Q: Which surface of the DUF1059 domain-containing protein does this antibody Fv cover?

Target: MARQYIDCREFPSDSKCSIAISADSQEELLEAAVQHAVAVHGAKDTPEFREEVRRSMHAGTPPLKVA

Starting Fv: VH: EVKLDETGGGLVQPGRPMKLSCVASGFSENILQENWVRQSPEKGLEWVAQIEETPDSDETYYSDSVKGRFTISRDDSKSSVYLQMNNLRVEDMGIYYCTGFTITSLYWGQGTSVTVSS VL: DVVMTQTPLSLPVSLGDQASISCRSSQSVLLSGGVNYLRWYLQKPGQSPKVLIYKASNRYSGVPDRFSGSGSGTDFTLKISRVEAEDLGVYFCSQTYNGDSTFGGGTKLEIK

In silico complex, binder last:
């Protein structure tokens, strides 16, 4: 079970969010990322949105600087 | 299909009003920010107005060239954003695009043409 | 008030050539943490601009890998490794650092 992360910095949104979330479990990561997006970015928690979040997960840890 | 569609353009005399509409369809995410951007041969692409959803309220912003004459608004029940343009000038003429973004995606409409002429 | 300057204004090419377009901003569009709020668009005749690159170097969904963006702060470059007929049109850069986005004047990519 590999550690994964999701990083707001790589999304097309210009919201200037710099938060990255890491977890060892996809379920933990998904739930944390969705709650963040709903609370901070006004996202709707739908099955379609959750699938987009899953597709945005990366193995490892977020980089200190984006490329 | 996810898209933004502009309507309401046409021919208008200087000093008269016009209202543009932008209808969002197919979105599974909130559109976090919507803008009107216009394009003319003289000025190129020029940002006009913005409406931004925040956790507390919507905020609106205008370029100096339109401030006091244009009003951006939204109607969530119709999935629409509007640009009310009052006291139109010849320099306001151009193609008006509705643009916006969600967390994951960027959108531009097809544009609606505004001609300001006697 | 952030002025975006593109060069060249016109770029004639043969199909298969490499093309390179420069964009310079009058103020830095780099946020702490390394994110540059710079987009590249392509506008074909009769169409709205289409996003190619966001945050200086990220290809938007569906954009071929022959497009690449680079640069930081005030100096940015769009490269097309092998120009195809569908790449012809006018390219724009834009800063999205402030809410009042500003755009470059455009670079026309055309067959010589």
């Amino acid at each position: 079970m590999a550690r994964q992360y999701i990083d707001c910095r790589e999304f097309p949104s210009d919201s200037k969010c710099s938060i990255a979330i890491s977890a060892d479990s996809q379920e933990e990561l998904l739930e944390a990322a969705v709650q963040h997006a709903v609370a901070v970015h006004g996202a709707k928690d739908t099955p379609e949105f959750r699938e987009e979040v899953r597709r945005s997960m990366h193995a490892g840890t977020p980089p200190l600087k984006v490329a | 299909e996810v898209k933004l569609d502009e309507t309401g353009g046409g021919l208008v005399q200087p000093g008269r009003p016009m209202k543009l509409s932008c209808v969002a369809s197919g979105f599974s995410e909130n559109i976090l920010q919507e803008n009107w951007v216009r394009q003319s041969p003289e000025k190129g692409l020029e940002w006009v107005a913005q409406i931004e959803e925040t956790p507390d309220s919507d905020e609106t912003y205008y370029s100096d060239s339109v401030k006091g004459r244009f009003t951006i608004s939204r109607d969530d029940s119709k999935s629409s954003v509007y640009l009310q343009m009052n006291n139109l000038r010849v320099e306001d003429m151009g193609i008006y695009y509705c643009t916006g973004f969600t967390i994951t995606s960027l959108y531009w409409g097809q544009g609606t043409s505004v001609t300001v002429s006697s | 008030d952030v002025v975006m300057t593109q060069t060249p204004l016109s770029l004639p090419v043969s199909l298969g050539d490499q093309a390179s377009i420069s964009c310079r901003s009058s103020q830095s569009v780099l946020l702490s943490g390394g994110v540059n709020y710079l987009r590249w668009y392509l506008q074909k005749p009769g169409q709205s601009p289409k996003v190619l690159i966001y945050k200086a170097s990220n290809r938007y969904s569906g954009v071929p890998d022959r497009f690449s963006g680079s640069g930081s702060g005030t100096d940015f470059t769009l490269k097309i490794s092998r120009v195809e007929a569908e790449d012809l049109g006018v390219y724009f850069c834009s800063q999205t650092y402030n809410g009042d986005s500003t755009f470059g004047g455009g670079t026309k990519l055309e067959i010589k």

A: Mainly the stretch from R9 to K16, mostly loop and including the acidic D14, plus a neighboring patch around H41 and F49. All structures and outcomes here are computed, not measured. Heavy and light chain residues carry H: and L:, target residues have no prefix, and numbering is sequential along each chain. Each variant is compared with the parent, the best design so far.

Q: In CDR-H3, H:T102 grazes S13, while H:I103 packs against F11, H41 and F49 and bonds backbone to backbone with S13. L:L31 touches K16. Would H:T102->L, H:I103->K and L:L31->V strengthen the grip?

A: No, the predicted grip is far weaker, with no reliable pose. Placing lysine's charge among aromatic rings is a plausible cost, though the three replacements cannot be separated.

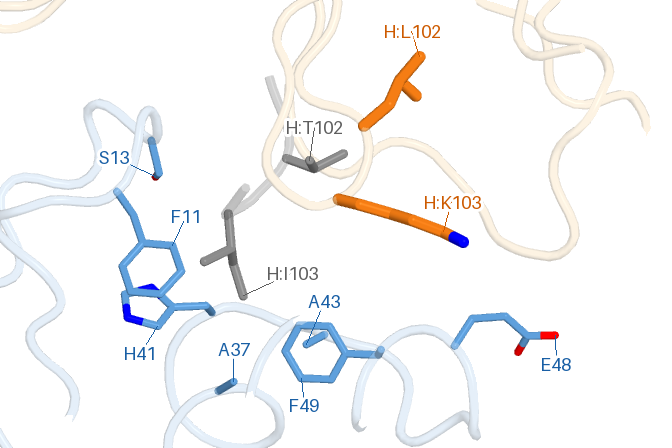
H:I103->K and H:T102->L, overlaid on the parent's pose near F11, H41 and F49, with old side chains gray, new ones orange and target residues blue. In every panel, a dashed line is a polar contact in that particular model; the description keeps to bonds found in a majority of the models.

Q: H:F101 rests on S13 and D14, L:Y37 on D14 and K16, and L:R39 forms a salt bridge with D14. Are H:F101->Y, L:Y37->N and L:R39->H beneficial, detrimental or neutral?

A: Strongly detrimental, by prediction, and the pose becomes uncertain. Mostly uncharged histidine is a poor substitute for arginine beside D14, which may contribute.

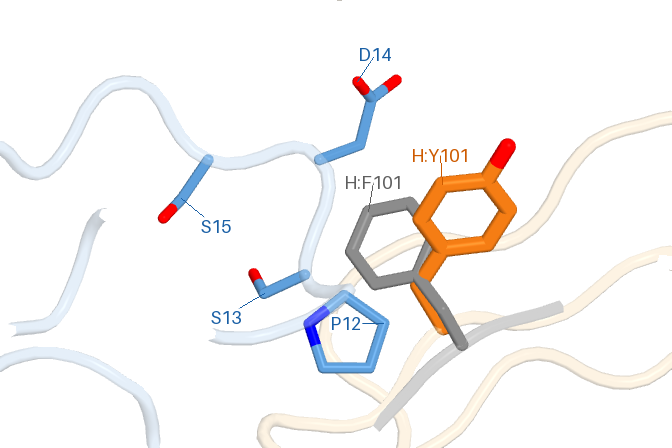
H:F101->Y beside S13 and D14.

Q: H:L32 contacts H41, and H:T104 contacts F11. The framework residue L:Y54 covers F11 and P12 and hydrogen bonds to the E10 backbone. What is the impact of H:L32->F, H:T104->M and L:Y54->K?

A: Very negative, most likely, with no dependable placement predicted. Crowding from the two larger side chains or loss of the tyrosine ring could be responsible.

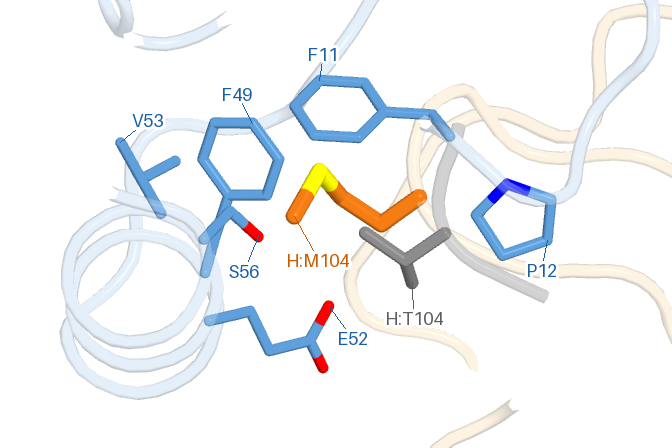
H:T104->M near F11 and F49.

Q: L:V35 touches R9 and V66, L:Y97 makes a backbone hydrogen bond to K16, and L:Y54 lies over E10 to P12. Would L:V35->I, L:Y54->H and L:Y97->D tighten binding?

A: No, predicted binding weakens, and the pose is unresolved. Histidine may be too short to reach E10, but its effect is not isolated.

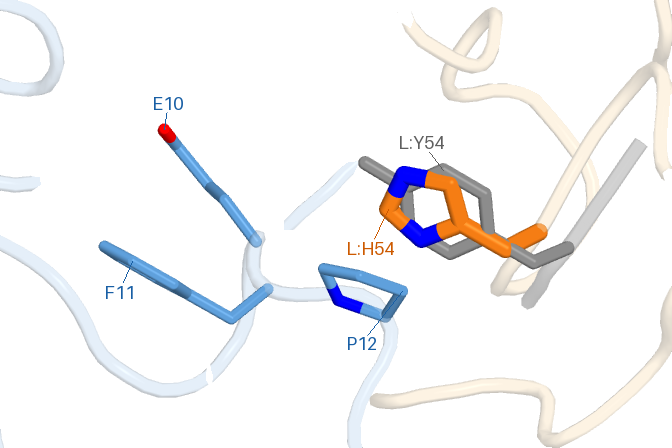
L:Y54->H beside E10, F11 and P12.

Q: Which label fits H:F101->I, H:I103->L and L:Y97->V, whose original residues meet S13 and D14, the F11 patch, and K16, respectively?

A: Neutral in the prediction, so the parent stays. H:I101 only brushes its neighbors, H:L103 keeps isoleucine's contacts, and H:T104 picks up F49. L:V97 retains the bond to K16, as a backbone interaction can with a different side chain.

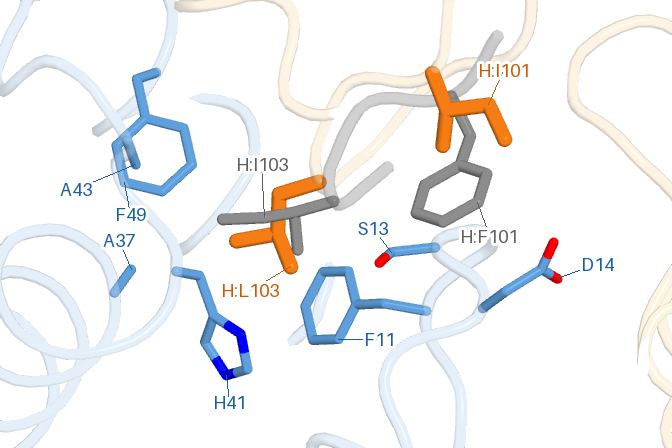
H:I103->L and H:F101->I near F11, S13, D14 and F49.

Q: H:E53 has no stable contact, H:I103 sits against F11, H41 and F49, and L:G33 skims R9 and L64 to V66. How do H:E53->R, H:I103->L and L:G33->N affect binding?

A: Positively, the prediction says, and this becomes the parent. The pose shifts, with H:L103 against F11, F49, E52 and V53. L:N33 hydrogen bonds to the K16 backbone and touches S18, while H:R53 lies near the like-charged K44. The new packing and bond may outweigh that repulsion, but this variant cannot divide the credit.

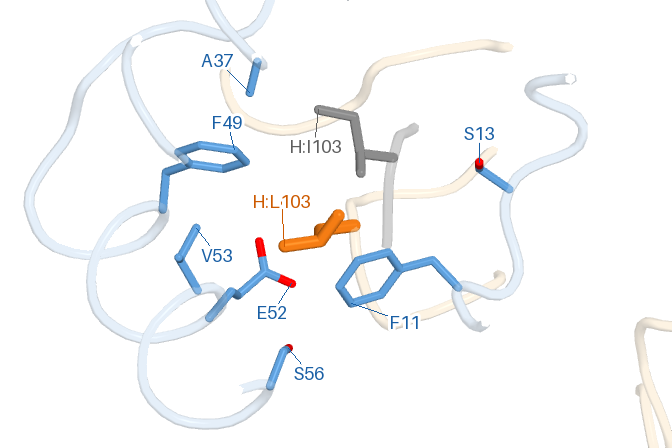
H:I103->L among F11, F49, E52 and V53.

Q: H:N30 now bonds to T46 and touches F49, H:E52 has no lasting contact, and H:S105 grazes P12. Would H:N30->Q, H:E52->I and H:S105->D strengthen the hold?

A: No, the modelled hold is much weaker, without a trustworthy pose. The longer glutamine might misplace its amide, but the cause is unclear.

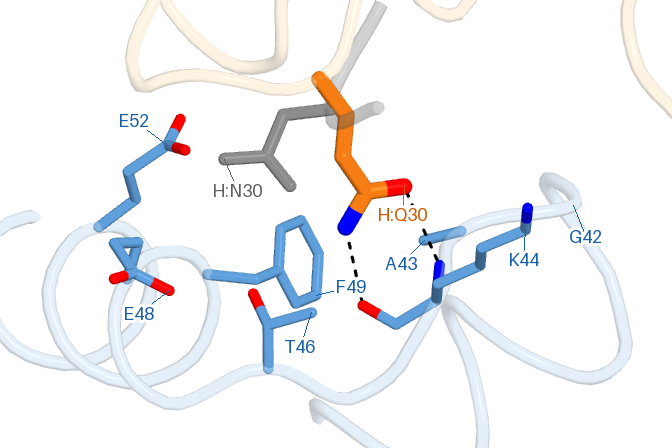
H:N30->Q near K44, T46 and F49.

Q: What label suits H:S105->G alone, given the serine's faint contact with P12?

A: Neutral, as computed. Glycine makes no steady contact, suggesting the serine adds little. Elsewhere, H:N30 gains a bond to the K44 backbone. The parent is kept.

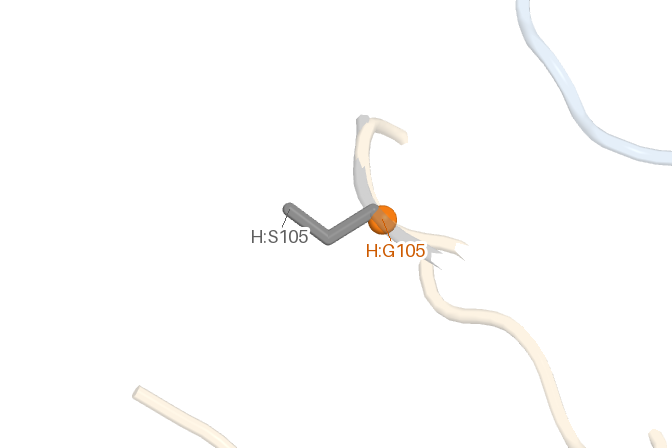
H:S105->G, with no target residue close enough to show.

Q: H:F27 in CDR-H1 leans on E48. What is the impact of H:F27->H?

A: Negligible, most likely. Histidine is modelled against E48 too, so either flat ring seems to serve. The replacement is not carried forward.

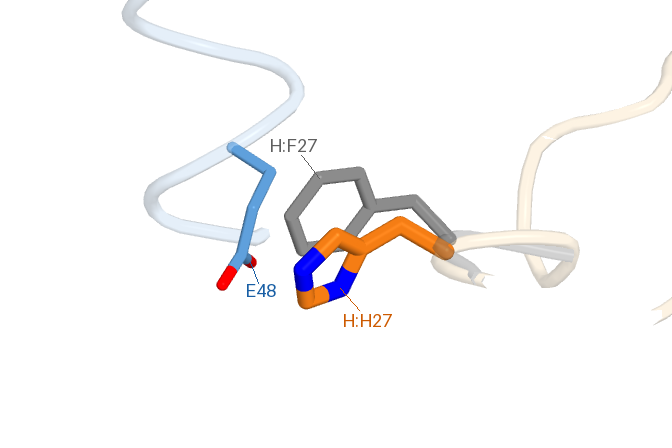
H:F27->H beside E48.

Q: L:L31 in CDR-L1 packs against K16. Would L:L31->S improve the grip?

A: No, predicted binding stays roughly where it was, and the parent stands. Serine loses touch with K16, so the leucine contact appears dispensable.

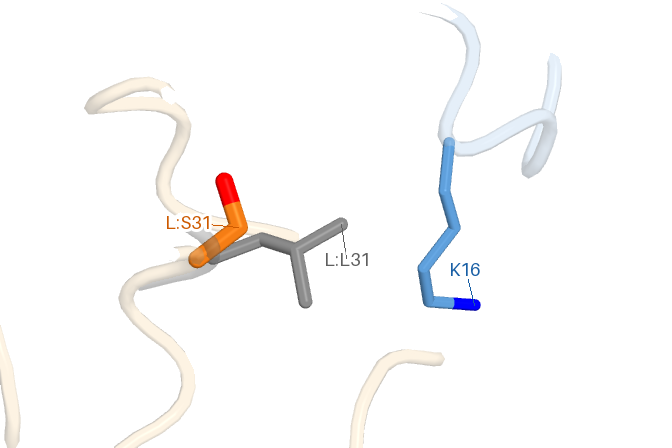
L:L31->S near K16.

Q: H:P55 in CDR-H2 rests on A39, V40 and G42, L:L31 on K16, and L:Y54 on E10 to P12. How would you label H:P55->T, L:L31->I and L:Y54->V?

A: Strongly detrimental in the model. H:T55 trades packing for a bond to the A39 backbone, and L:I31 still touches K16. L:V54 keeps only P12, and H:T102 loses a bond to E52. Losing the tyrosine's hold on E10 and F11 is a likely cost, though proline's rigidity may matter too.

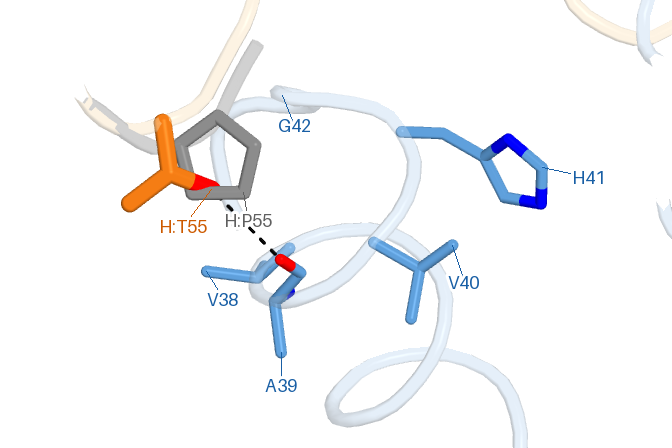
H:P55->T beside A39, V40 and G42.

Q: H:Q33 grazes D14, H:F101 covers S13 and D14, and L:L31 contacts K16. What do H:Q33->E, H:F101->T and L:L31->H do to binding?

A: The predicted effect is positive, giving a new parent. H:T101 touches S13, L:H31 keeps K16, and H:N30 adds contacts with A43 and K44. H:E33 puts a negative charge near D14, normally unfavorable, so the contacts do not readily explain the gain.

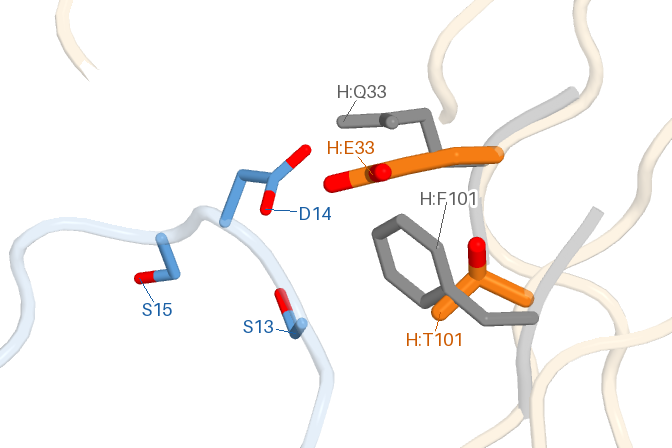
H:F101->T and H:Q33->E near S13, D14 and S15.

Q: H:N30 touches A43, K44 and F49 and bonds to the K44 backbone. H:L32 touches A43, and L:N33 bonds to the K16 backbone. Would H:N30->Y, H:L32->F and L:N33->L strengthen binding?

A: No, predicted binding falls sharply. H:Y30 bonds to G42 instead, H:F32 spreads over H41, A43 and F49, and L:L33 merely brushes S18. The added aromatic packing apparently cannot make up for losing both asparagines.

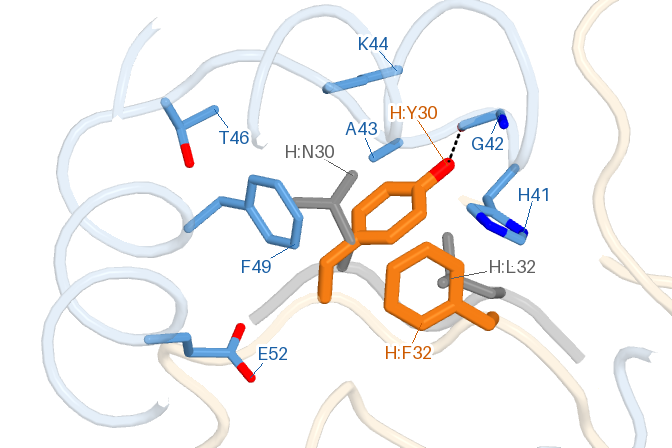
H:N30->Y and H:L32->F near H41, G42, K44 and F49.

Q: Which label applies to L:N33->G alone, at the residue bonded to the K16 backbone?

A: Detrimental, by prediction. Glycine loses that bond and only skims R9, while H:N30 loses its bond to K44. This single reversal supports a real role for the asparagine in the model, probably through its amide.

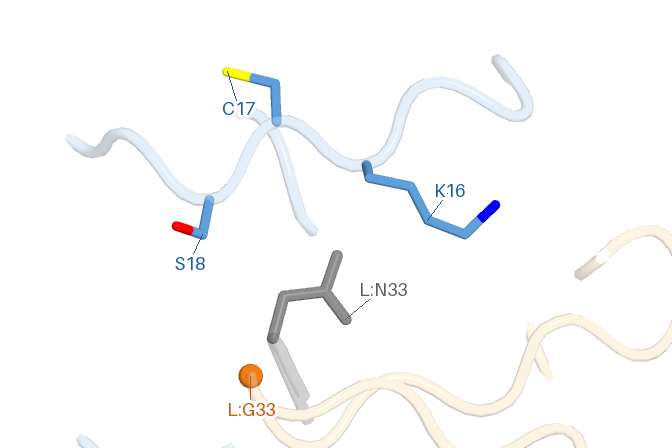
L:N33->G near K16, C17 and S18.

Q: L:S101 in CDR-L3 makes no consistent contact. How would you describe the impact of L:S101->K?

A: Positive in the prediction, and it joins the parent. Lysine reaches D14 and forms a salt bridge. Its charge may also ease the repulsion between D14 and H:E33.

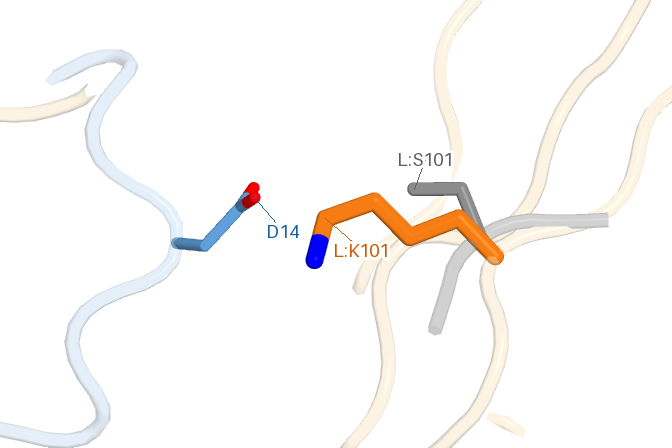
L:S101->K beside D14.

Q: H:L103 packs against F11, F49, E52 and V53. Would H:L103->V grip more firmly?

A: No, the computed grip weakens. Valine keeps F11 and F49 but loses E52 and V53, and CDR-H1 contacts rearrange. It is probably too short to fill the site.

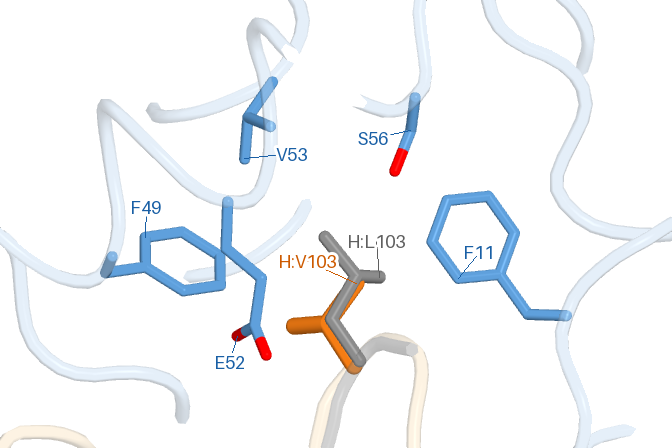
H:L103->V among F11, F49, E52 and V53.

Q: H:T101 touches S13, while L:S57 grazes A67 and L:Y97 grazes K16. What label fits H:T101->D, L:S57->D and L:Y97->F?

A: Detrimental, as modelled. L:D57 still only brushes A67, and L:F97 makes a backbone bond to K16. H:D101 brings another negative charge near D14, while H:E33 loses its bond to the D14 backbone. Repulsion is a plausible cause, though not isolated.

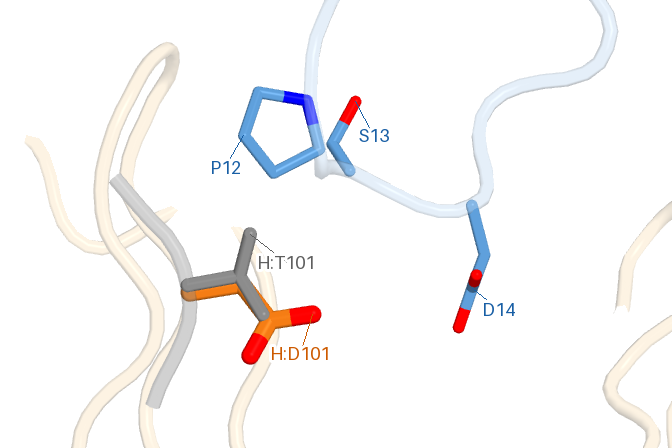
H:T101->D near P12, S13 and D14.

Q: H:N30 lies against A43, K44 and F49, bonded to the K44 backbone. What is the impact of H:N30->D?

A: Negative, most likely. The modelled aspartate touches only G42, and neighboring contacts shift. It has asparagine's size, but its side chain cannot donate a hydrogen bond, and its charge may sit poorly near the target's E48 and E52.

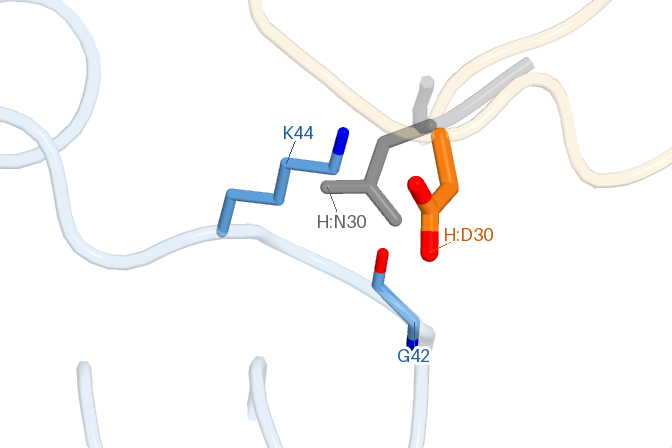
H:N30->D near G42 and K44, with the parent overlaid on the variant's pose.

Q: Which design is best overall?

A: The one carrying H:Q33->E, H:E53->R, H:F101->T, H:I103->L, L:L31->H, L:G33->N and L:S101->K. Its predicted binding is far better than the start's, with a confidently modelled interface.

Final Fv: VH: EVKLDETGGGLVQPGRPMKLSCVASGFSENILEENWVRQSPEKGLEWVAQIERTPDSDETYYSDSVKGRFTISRDDSKSSVYLQMNNLRVEDMGIYYCTGTTLTSLYWGQGTSVTVSS VL: DVVMTQTPLSLPVSLGDQASISCRSSQSVLHSNGVNYLRWYLQKPGQSPKVLIYKASNRYSGVPDRFSGSGSGTDFTLKISRVEAEDLGVYFCSQTYNGDKTFGGGTKLEIK

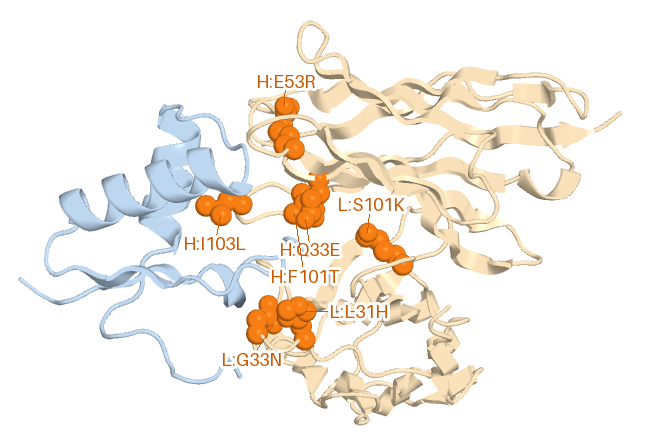
The final complex, with the target pale blue, the binder pale orange and side chains changed from the start as orange spheres.

Q: What does this target want from a binder?

A: The predictions favor positive charge at D14, supplied by L:K101 alongside L:R39, and a hydrophobic side chain longer than valine at H:103, where leucine spans F11, F49 and V53. They also favor asparagines at H:30 and L:33, bonding to the backbones of K44 and K16. Single replacements support L:K101, H:L103 and both asparagines.

L:Y54 over F11 and P12 also looks worth keeping, although it was only replaced in combinations. L:K55 bonds to the backbone of the same stretch but is untested. H:27, H:105 and L:31 appear more tolerant.

The predictions argue against shortening H:103, removing the amide at L:33 or putting aspartate at H:30. More tentatively, they disfavor lysine at H:103, phenylalanine at H:32 and aspartate at H:101. Acid near D14 is not always penalized, since the best design carries H:E33 there.